# Side-chain swaps in a nanobody against an integrase DNA-binding domain-containing protein

The target is an integrase DNA-binding domain-containing protein from Gammaproteobacteria.

Target sequence: MAILITQDRQVANLTPPEGKSRITVSVKSKVGSGLSVESRSGSQTKSWIYRPYLNGKQIKITLGSYPAMTLSQAREAHADALALVKQGIDPRYARKMATEKQQNEQMPIFSQL

Starting nanobody, numbered sequentially: QVQLQESGGGLVQAGGSLRLSCAASERLDNINVMGWYRQAPGKEREFVATINTGGNTLYADSVKGRFTISRDNAKNTVYLQMNSLKPEDTAVYYCAAIRFRGPRLKAYWGQGTQVTVSS

The two are predicted to dock like this:
């Protein structure tokens, strides 16, 4: 059986198996698929990851980090990103445009997709 | 809720120009990213151009050099100047507002304006 995250305690306790540097586990979400959490050896923070398809290509979206972003917040962020992807918006591009203007240099979003 | 109203669509011959407008119900400085997307019949909605609060722009490769996005904060309006129009530019053009509030992100859309480019 595949391991599925349904509760916050499972995220808090998630660590890679002996001999592995990381583990990625699916997270149950009411709005759809593709939400996961990644735990890496030697790190106390964990990454919330969403892997949708956009224009026929799978992309990887990092939604945030546990514990700063809770399981509940990750599910909300997943729902927001999923809604944008369904409408043809790349959430990585939208976030980048909203935040990189605070810096002295703007990176072209297409060169990074 | 951000309400958006597009205008300026119509029929134009190839090589012609149109200017689309998008009036927002809120100050543009309160909206992280404004943009234009388009959708042709039977196709997915695709990115055209965006502009952020600082005035930085990004364009789809298919429109670079032909289209210019701009903003007028006093009028709460974003424009898309479309030059050298081609039949493949025919689509419904949607204005989008993308807002971040804490960890939440949401897109708001207008109802769209039709652009038809005849050969």
């Amino acid at each position: 059986m595949a391991i599925l995250i349904t509760q916050d305690r499972q995220v808090a306790n998630l660590t890679p198996p002996e001999g592995k540097s990381r583990i990625t586990v699916s997270v149950k979400s009411k709005v759809g698929s593709g939400l996961s959490v990644e735990s890496r050896s030697g790190s106390q923070t964990k990454s919330w990851i969403y892997r949708p398809y956009l224009n026929g290509k799978q992309i990887k979206i990092t939604l945030g980090s546990y514990p700063a972003m809770t399981l509940s917040q990750a599910r909300e962020a997943h729902a927001d990103a999923l809604a944008l992807v369904k409408q043809g918006i790349d959430p990585r591009y939208a976030r980048k445009m909203a935040t990189e203007k605070q810096q002295n240099e703007q990176m072209p979003i297409f060169s990074q997709l | 809720q951000v309400q958006l109203q597009e205008s300026g669509g119509g029929l134009v011959q190839a090589g012609g120009s149109l200017r689309l407008s998008c009036a927002a119900s809120e100050r543009l400085d309160n909206i992280n990213v404004m943009g234009w997307y388009r959708q042709a019949p039977g196709k997915e909605r695709e990115f055209v151009a965006t502009i952020n609060t600082g005035g930085n722009t990004l364009y789809a490769d298919s429109v670079k050099g032909r289209f210019t996005i701009s903003r007028d904060n006093a009028k709460n309006t974003v424009y898309l100047q479309m030059n050298s129009l081609k039949p493949e530019d025919t689509a419904v053009y949607y204005c989008a507002a993308i807002r971040f509030r804490g960890p939440r992100l949401k897109a708001y859309w207008g109802q769209g304006t039709q652009v038809t480019v005849s050969s």

All structures and binding effects here are computed predictions, not measurements.

## Step 1: T50V

Does T50V outperform the starting design?

Result: No, it is predicted to underperform, so Thr50 stays.

In the nanobody's CDR2 loop, Thr50 only grazes the target's Tyr93 and Met97. Valine trades its hydroxyl for a methyl group, and the nanobody can no longer be placed reliably on the target. Such faint contacts don't explain why.

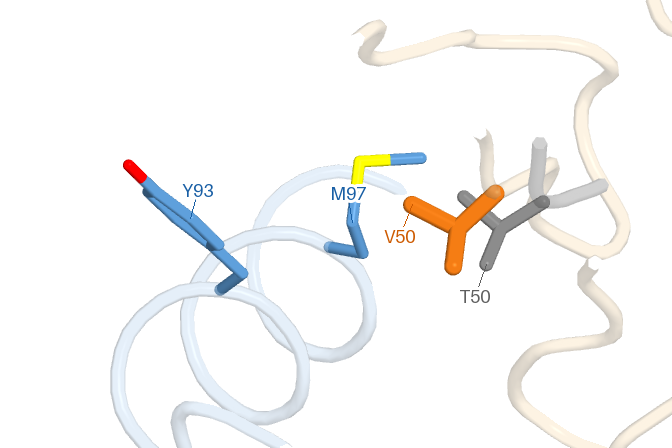
T50V beside target Tyr93 and Met97, with the old side chain gray, the new one orange and target residues blue. In every panel, a dashed line is a polar contact in that particular model; the text follows the consensus of the predictions, so the two can differ.

## Step 2: G54D

What is the expected outcome of G54D?

Result: Probably unchanged binding, and the swap is dropped.

Gly54 in CDR2 has no lasting target contact, and aspartate merely brushes the target's Glu100, Lys101 and Gln102. Elsewhere, nanobody Glu44 gains a hydrogen bond to the backbone of target Asn55, without evident benefit.

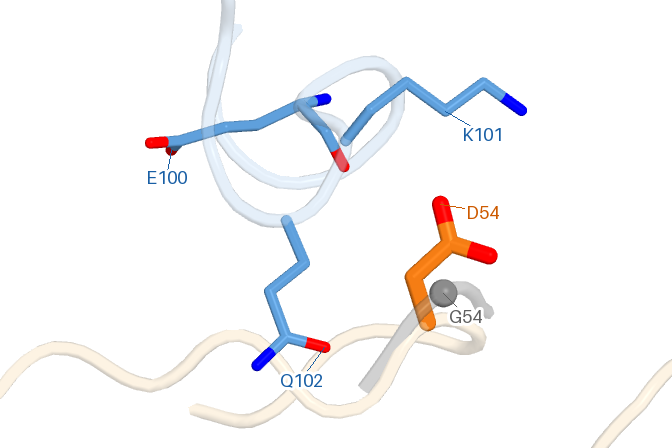
G54D with target Glu100, Lys101 and Gln102.

## Step 3: P103Y

Does P103Y compromise binding?

Result: No, it greatly strengthens predicted binding and gives the best design so far.

Pro103 in CDR3 hardly reaches target Asp80. Tyrosine rests against the target's Met69, Gln73 and Glu76 and hydrogen-bonds to Glu76. A broad ring with a polar tip likely suits this partly greasy, partly polar patch, which proline leaves unused.

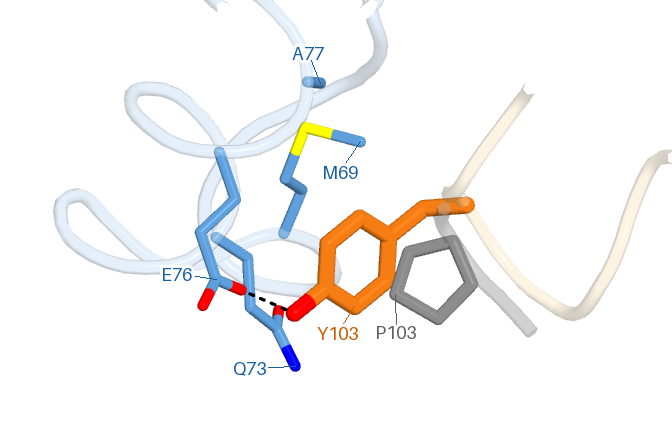
P103Y with target Met69, Gln73, Glu76 and Ala77.

## Step 4: T57V

Does adding T57V beat the best design so far?

Result: No, predicted binding is on par, so threonine remains.

Both side chains at this CDR2 position just skim target Met97. Neighboring nanobody Asn56 gains contact with target Gln103 and a hydrogen bond to its backbone, for no net advantage.

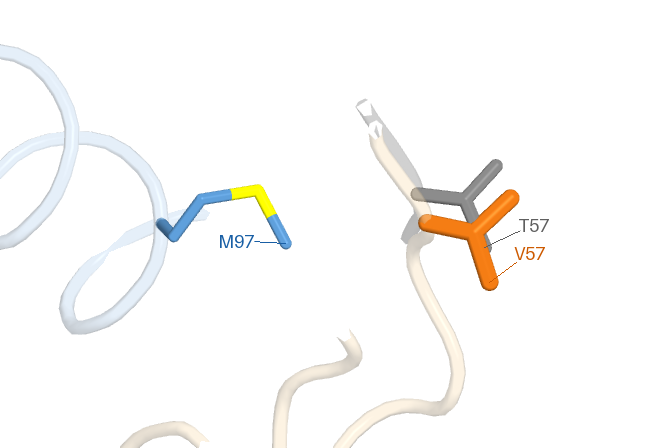
T57V with target Met97.

## Step 5: N56M and A107V

What should we expect from N56M and A107V together?

Result: Probably diminished binding, and neither swap is kept.

In CDR2, Asn56 hydrogen-bonds to target Glu100, whereas methionine lies against Met97 and Glu100 without that bond. In CDR3, valine retains Ala107's contact with target Leu84 and adds Ile89. The lost bond or crowding by valine could be responsible, but the pair doesn't separate them.

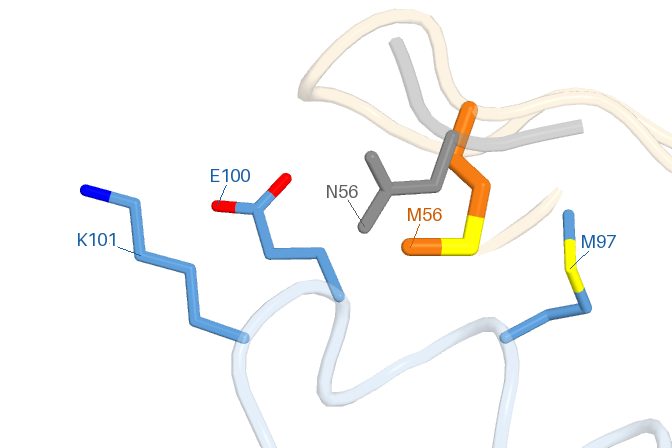
N56M with target Met97, Glu100 and Lys101.

## Step 6: R104L

Does R104L hurt binding?

Result: Yes, predicted binding suffers, so arginine stays.

Arg104 in CDR3 forms salt bridges with Glu76 and Asp80, one turn apart on a target helix. Leucine touches both but cannot pair with their negative charges, the likely reason for the decline. Nanobody Ala107 also loses contact with target Leu84.

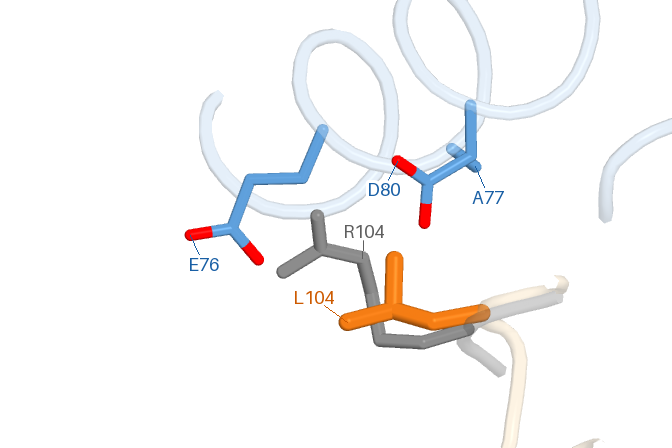
R104L with target Glu76, Ala77 and Asp80.

## Step 7: L58W

Does L58W improve on the best design so far?

Result: No, modelled binding is about equal, and leucine is retained.

Leu58 in CDR2 grazes target Met97, while the larger tryptophan presses against Met97 and Glu100. Nanobody Thr50 also gains packing against Met97 as Asn52 loses it, so the changes may simply offset each other.

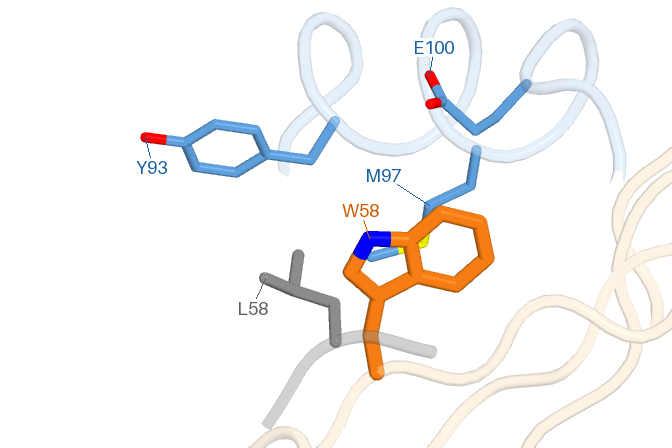
L58W with target Tyr93, Met97 and Glu100.

## Step 8: N56Y

How is N56Y expected to affect binding?

Result: Probably very little, so Asn56 stays.

Tyrosine exchanges this CDR2 residue's hydrogen bond to target Glu100 for packing against the target's Met97, Glu100 and Asn104. The bond thus appears replaceable, a reason not to blame its loss alone for step 5.

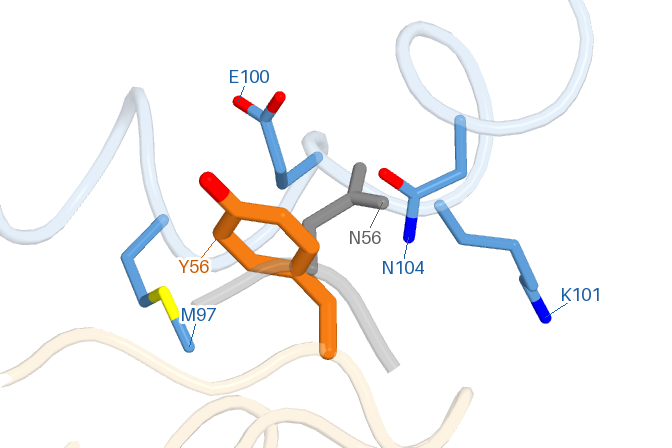
N56Y with target Met97, Glu100, Lys101 and Asn104.

## Step 9: V33T and I98M

Do V33T and I98M together weaken binding?

Result: Yes, binding is predicted to weaken, and both are discarded.

Position 33 in CDR1 still meets target Met97 and Ala98, and position 98 in CDR3 still meets target Ile89 and Ala94. Nanobody Thr50 even gains contact with Met97, so the contacts don't explain the drop. This nonpolar surface may disfavor threonine's hydroxyl, methionine's flexibility or both.

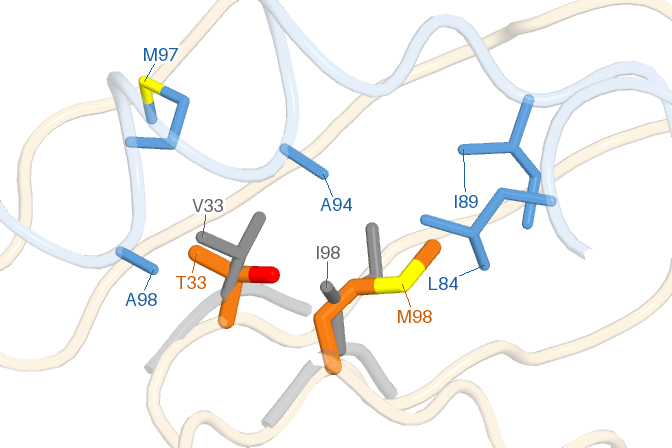
V33T and I98M with target Leu84, Ile89, Ala94, Met97 and Ala98.

## Step 10: Y103I

Does Y103I outperform the best design so far?

Result: No, it falls behind in the prediction, so tyrosine stays.

Isoleucine reaches only target Gln73, giving up Met69 and Glu76, hydrogen bond included. Further along CDR3, Arg104 loses its salt bridge to target Glu76, and Ala107 leaves target Leu84. Tyrosine may therefore both cover its own patch and help position the loop.

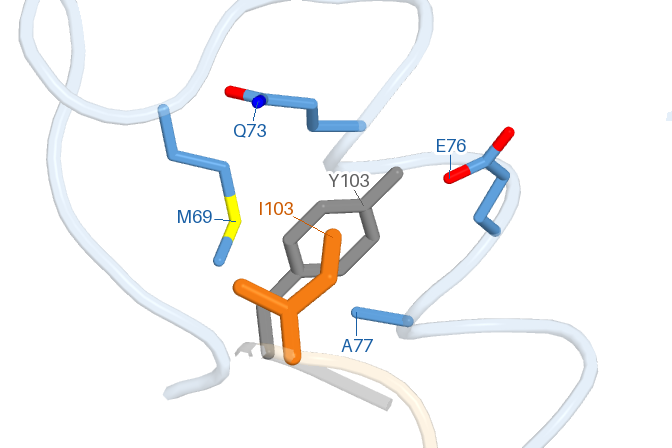
Y103I with target Met69, Gln73, Glu76 and Ala77.

## Step 11: N32Y

What is the predicted effect of N32Y?

Result: Probably unchanged binding, and the swap is set aside.

Asn32 in CDR1 sits against target Ala98, whereas tyrosine only brushes target Glu105. The nanobody shifts on the target, and its Leu105 gains packing against target Asp80, which may compensate.

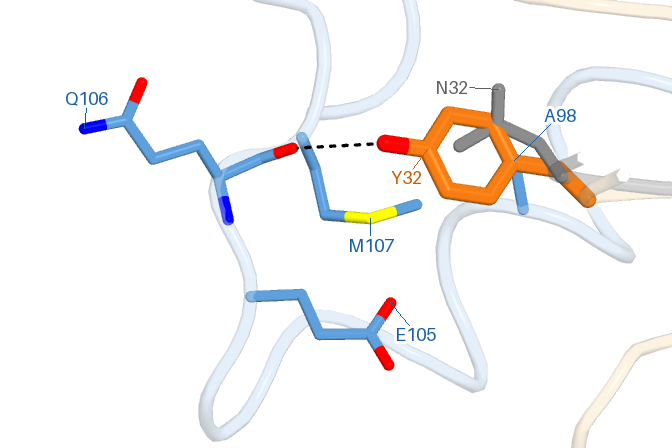
N32Y with target Ala98, Glu105, Gln106 and Met107.

## Step 12: T57R and R101T

Does combining T57R with R101T compromise binding?

Result: No, it strengthens predicted binding, and both swaps carry forward.

Arginine at CDR2 position 57 loses threonine's faint touch on target Met97, and CDR3 position 101 has no stable target contact before or after. The gains lie elsewhere: nanobody Asn32 hydrogen-bonds to the backbone of target Ala98, while nanobody Leu105 and Lys106 settle against target Arg95 and Asp80, respectively. Nanobody Ala107 loses target Leu84. The benefit looks indirect, perhaps through loop shape, and neither swap can be credited alone.

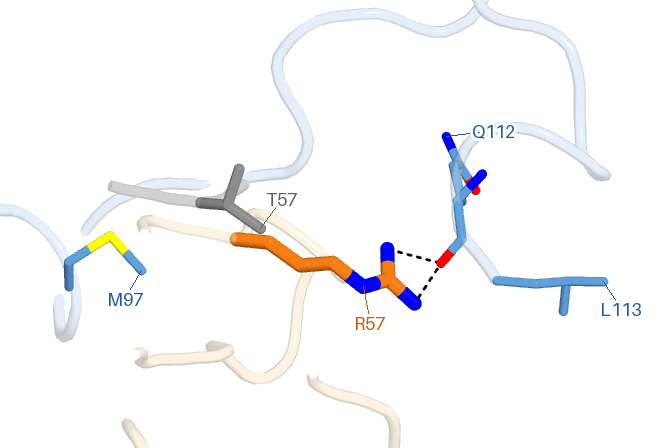
T57R with target Met97, Gln112 and Leu113.

## Step 13: F100L

Does F100L beat the best design so far?

Result: Yes, it is predicted to bind better and is kept.

Phe100 in CDR3 contacts the target's Arg95, Ala98 and Thr99. Leucine retains only Ala98, but nanobody Leu105 now reaches target Ala94. The smaller side chain may let the loop sit more comfortably against this helix.

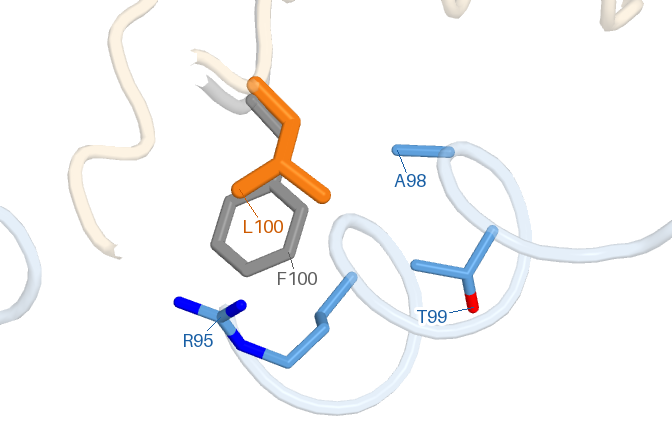
F100L with target Arg95, Ala98 and Thr99.

## Step 14: N52D

What outcome is expected for N52D?

Result: Probably weaker binding, so asparagine remains.

Asn52 in CDR2 lies against target Met97 and hydrogen-bonds to its backbone. Aspartate scarcely touches Met97, although nanobody Thr50 gains contact there. Asparagine's amide can donate a hydrogen bond and charged aspartate cannot, which plausibly explains the loss.

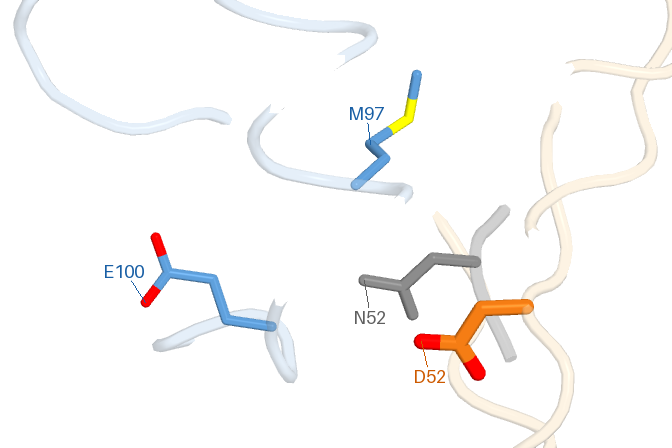
N52D with target Met97 and Glu100.

## Step 15: R104H

Does R104H impair binding?

Result: Yes, computed binding declines, and the swap is dropped.

Histidine touches target Glu76 and hydrogen-bonds to Asp80, but forms neither of arginine's salt bridges. Nearby in CDR3, Leu105 loses its backbone hydrogen bond to Asp80, and a new salt bridge from Lys106 to Asp80 doesn't make up the difference. Like leucine, histidine seems to lack the reach and charge to hold both acids.

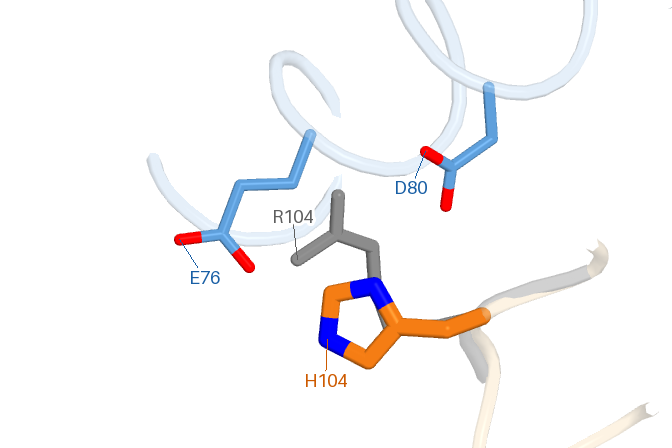
R104H with target Glu76 and Asp80.

## Step 16: Y103N and K106L

Do Y103N and K106L together outperform the best design so far?

Result: No, they are predicted to underperform, and neither is kept.

In CDR3, Asn103 preserves the hydrogen bond from its backbone to target Arg95 but loses tyrosine's hold on Met69, Gln73 and Glu76. Leu106 gives up lysine's contact with target Asp80. Nanobody Arg104 also parts from target Glu76, and nanobody Ile98 from target Ala94.

New contacts from nanobody Glu44 and Leu58 to target Asn55 and Tyr93, respectively, don't compensate. The pattern echoes Y103I, though K106L may contribute.

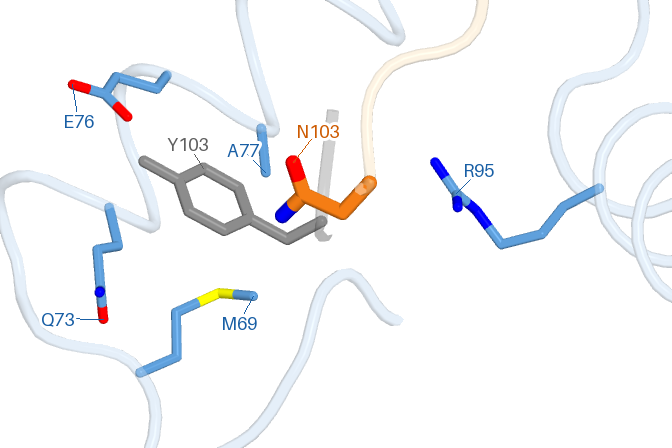
Y103N with target Met69, Gln73, Glu76, Ala77 and Arg95.

## The resulting design: T57R, F100L, R101T and P103Y

The best design overall carries these four swaps. It has a confidently modelled interface and is predicted to bind far better than the start.

Final sequence: QVQLQESGGGLVQAGGSLRLSCAASERLDNINVMGWYRQAPGKEREFVATINTGGNRLYADSVKGRFTISRDNAKNTVYLQMNSLKPEDTAVYYCAAIRLTGYRLKAYWGQGTQVTVSS

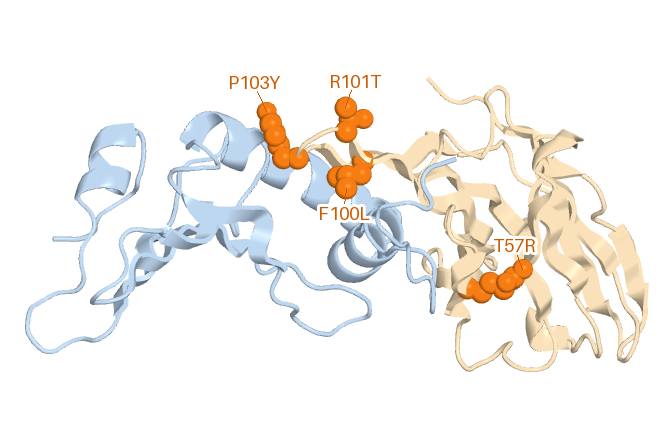
The whole final complex, with the target pale blue, the nanobody pale orange and side chains that differ from the start as orange spheres.

## What this target wants from a binder

The predictions favor a CDR3 that grips the target's acidic helix. Nanobody Tyr103 covers target Met69, Gln73 and Glu76 with its ring and hydroxyl, while the long, positive Arg104 bridges Glu76 and Asp80. Beside them, Leu105 bonds to Asp80 through its backbone and rests on target Leu84, Ala94 and Arg95.

On the target's nonpolar patch of Ile89, Ala94, Met97 and Ala98, they favor branched aliphatic side chains at nanobody positions 33, 98 and 100, plus an amide at 52 to bond with the target backbone. Framework Tyr37 and Trp109 also cover target Ile89, and Trp109 hydrogen-bonds to target Gln87, though neither is varied here.

The predictions argue against replacing the nanobody's Tyr103 with something smaller, removing Arg104's charge, or placing aspartate at 52 or valine at 50. Extra bulk alone at 32, 54, 56 or 58 brings no predicted gain, so a side chain's fit appears to matter more than how much of the target it touches.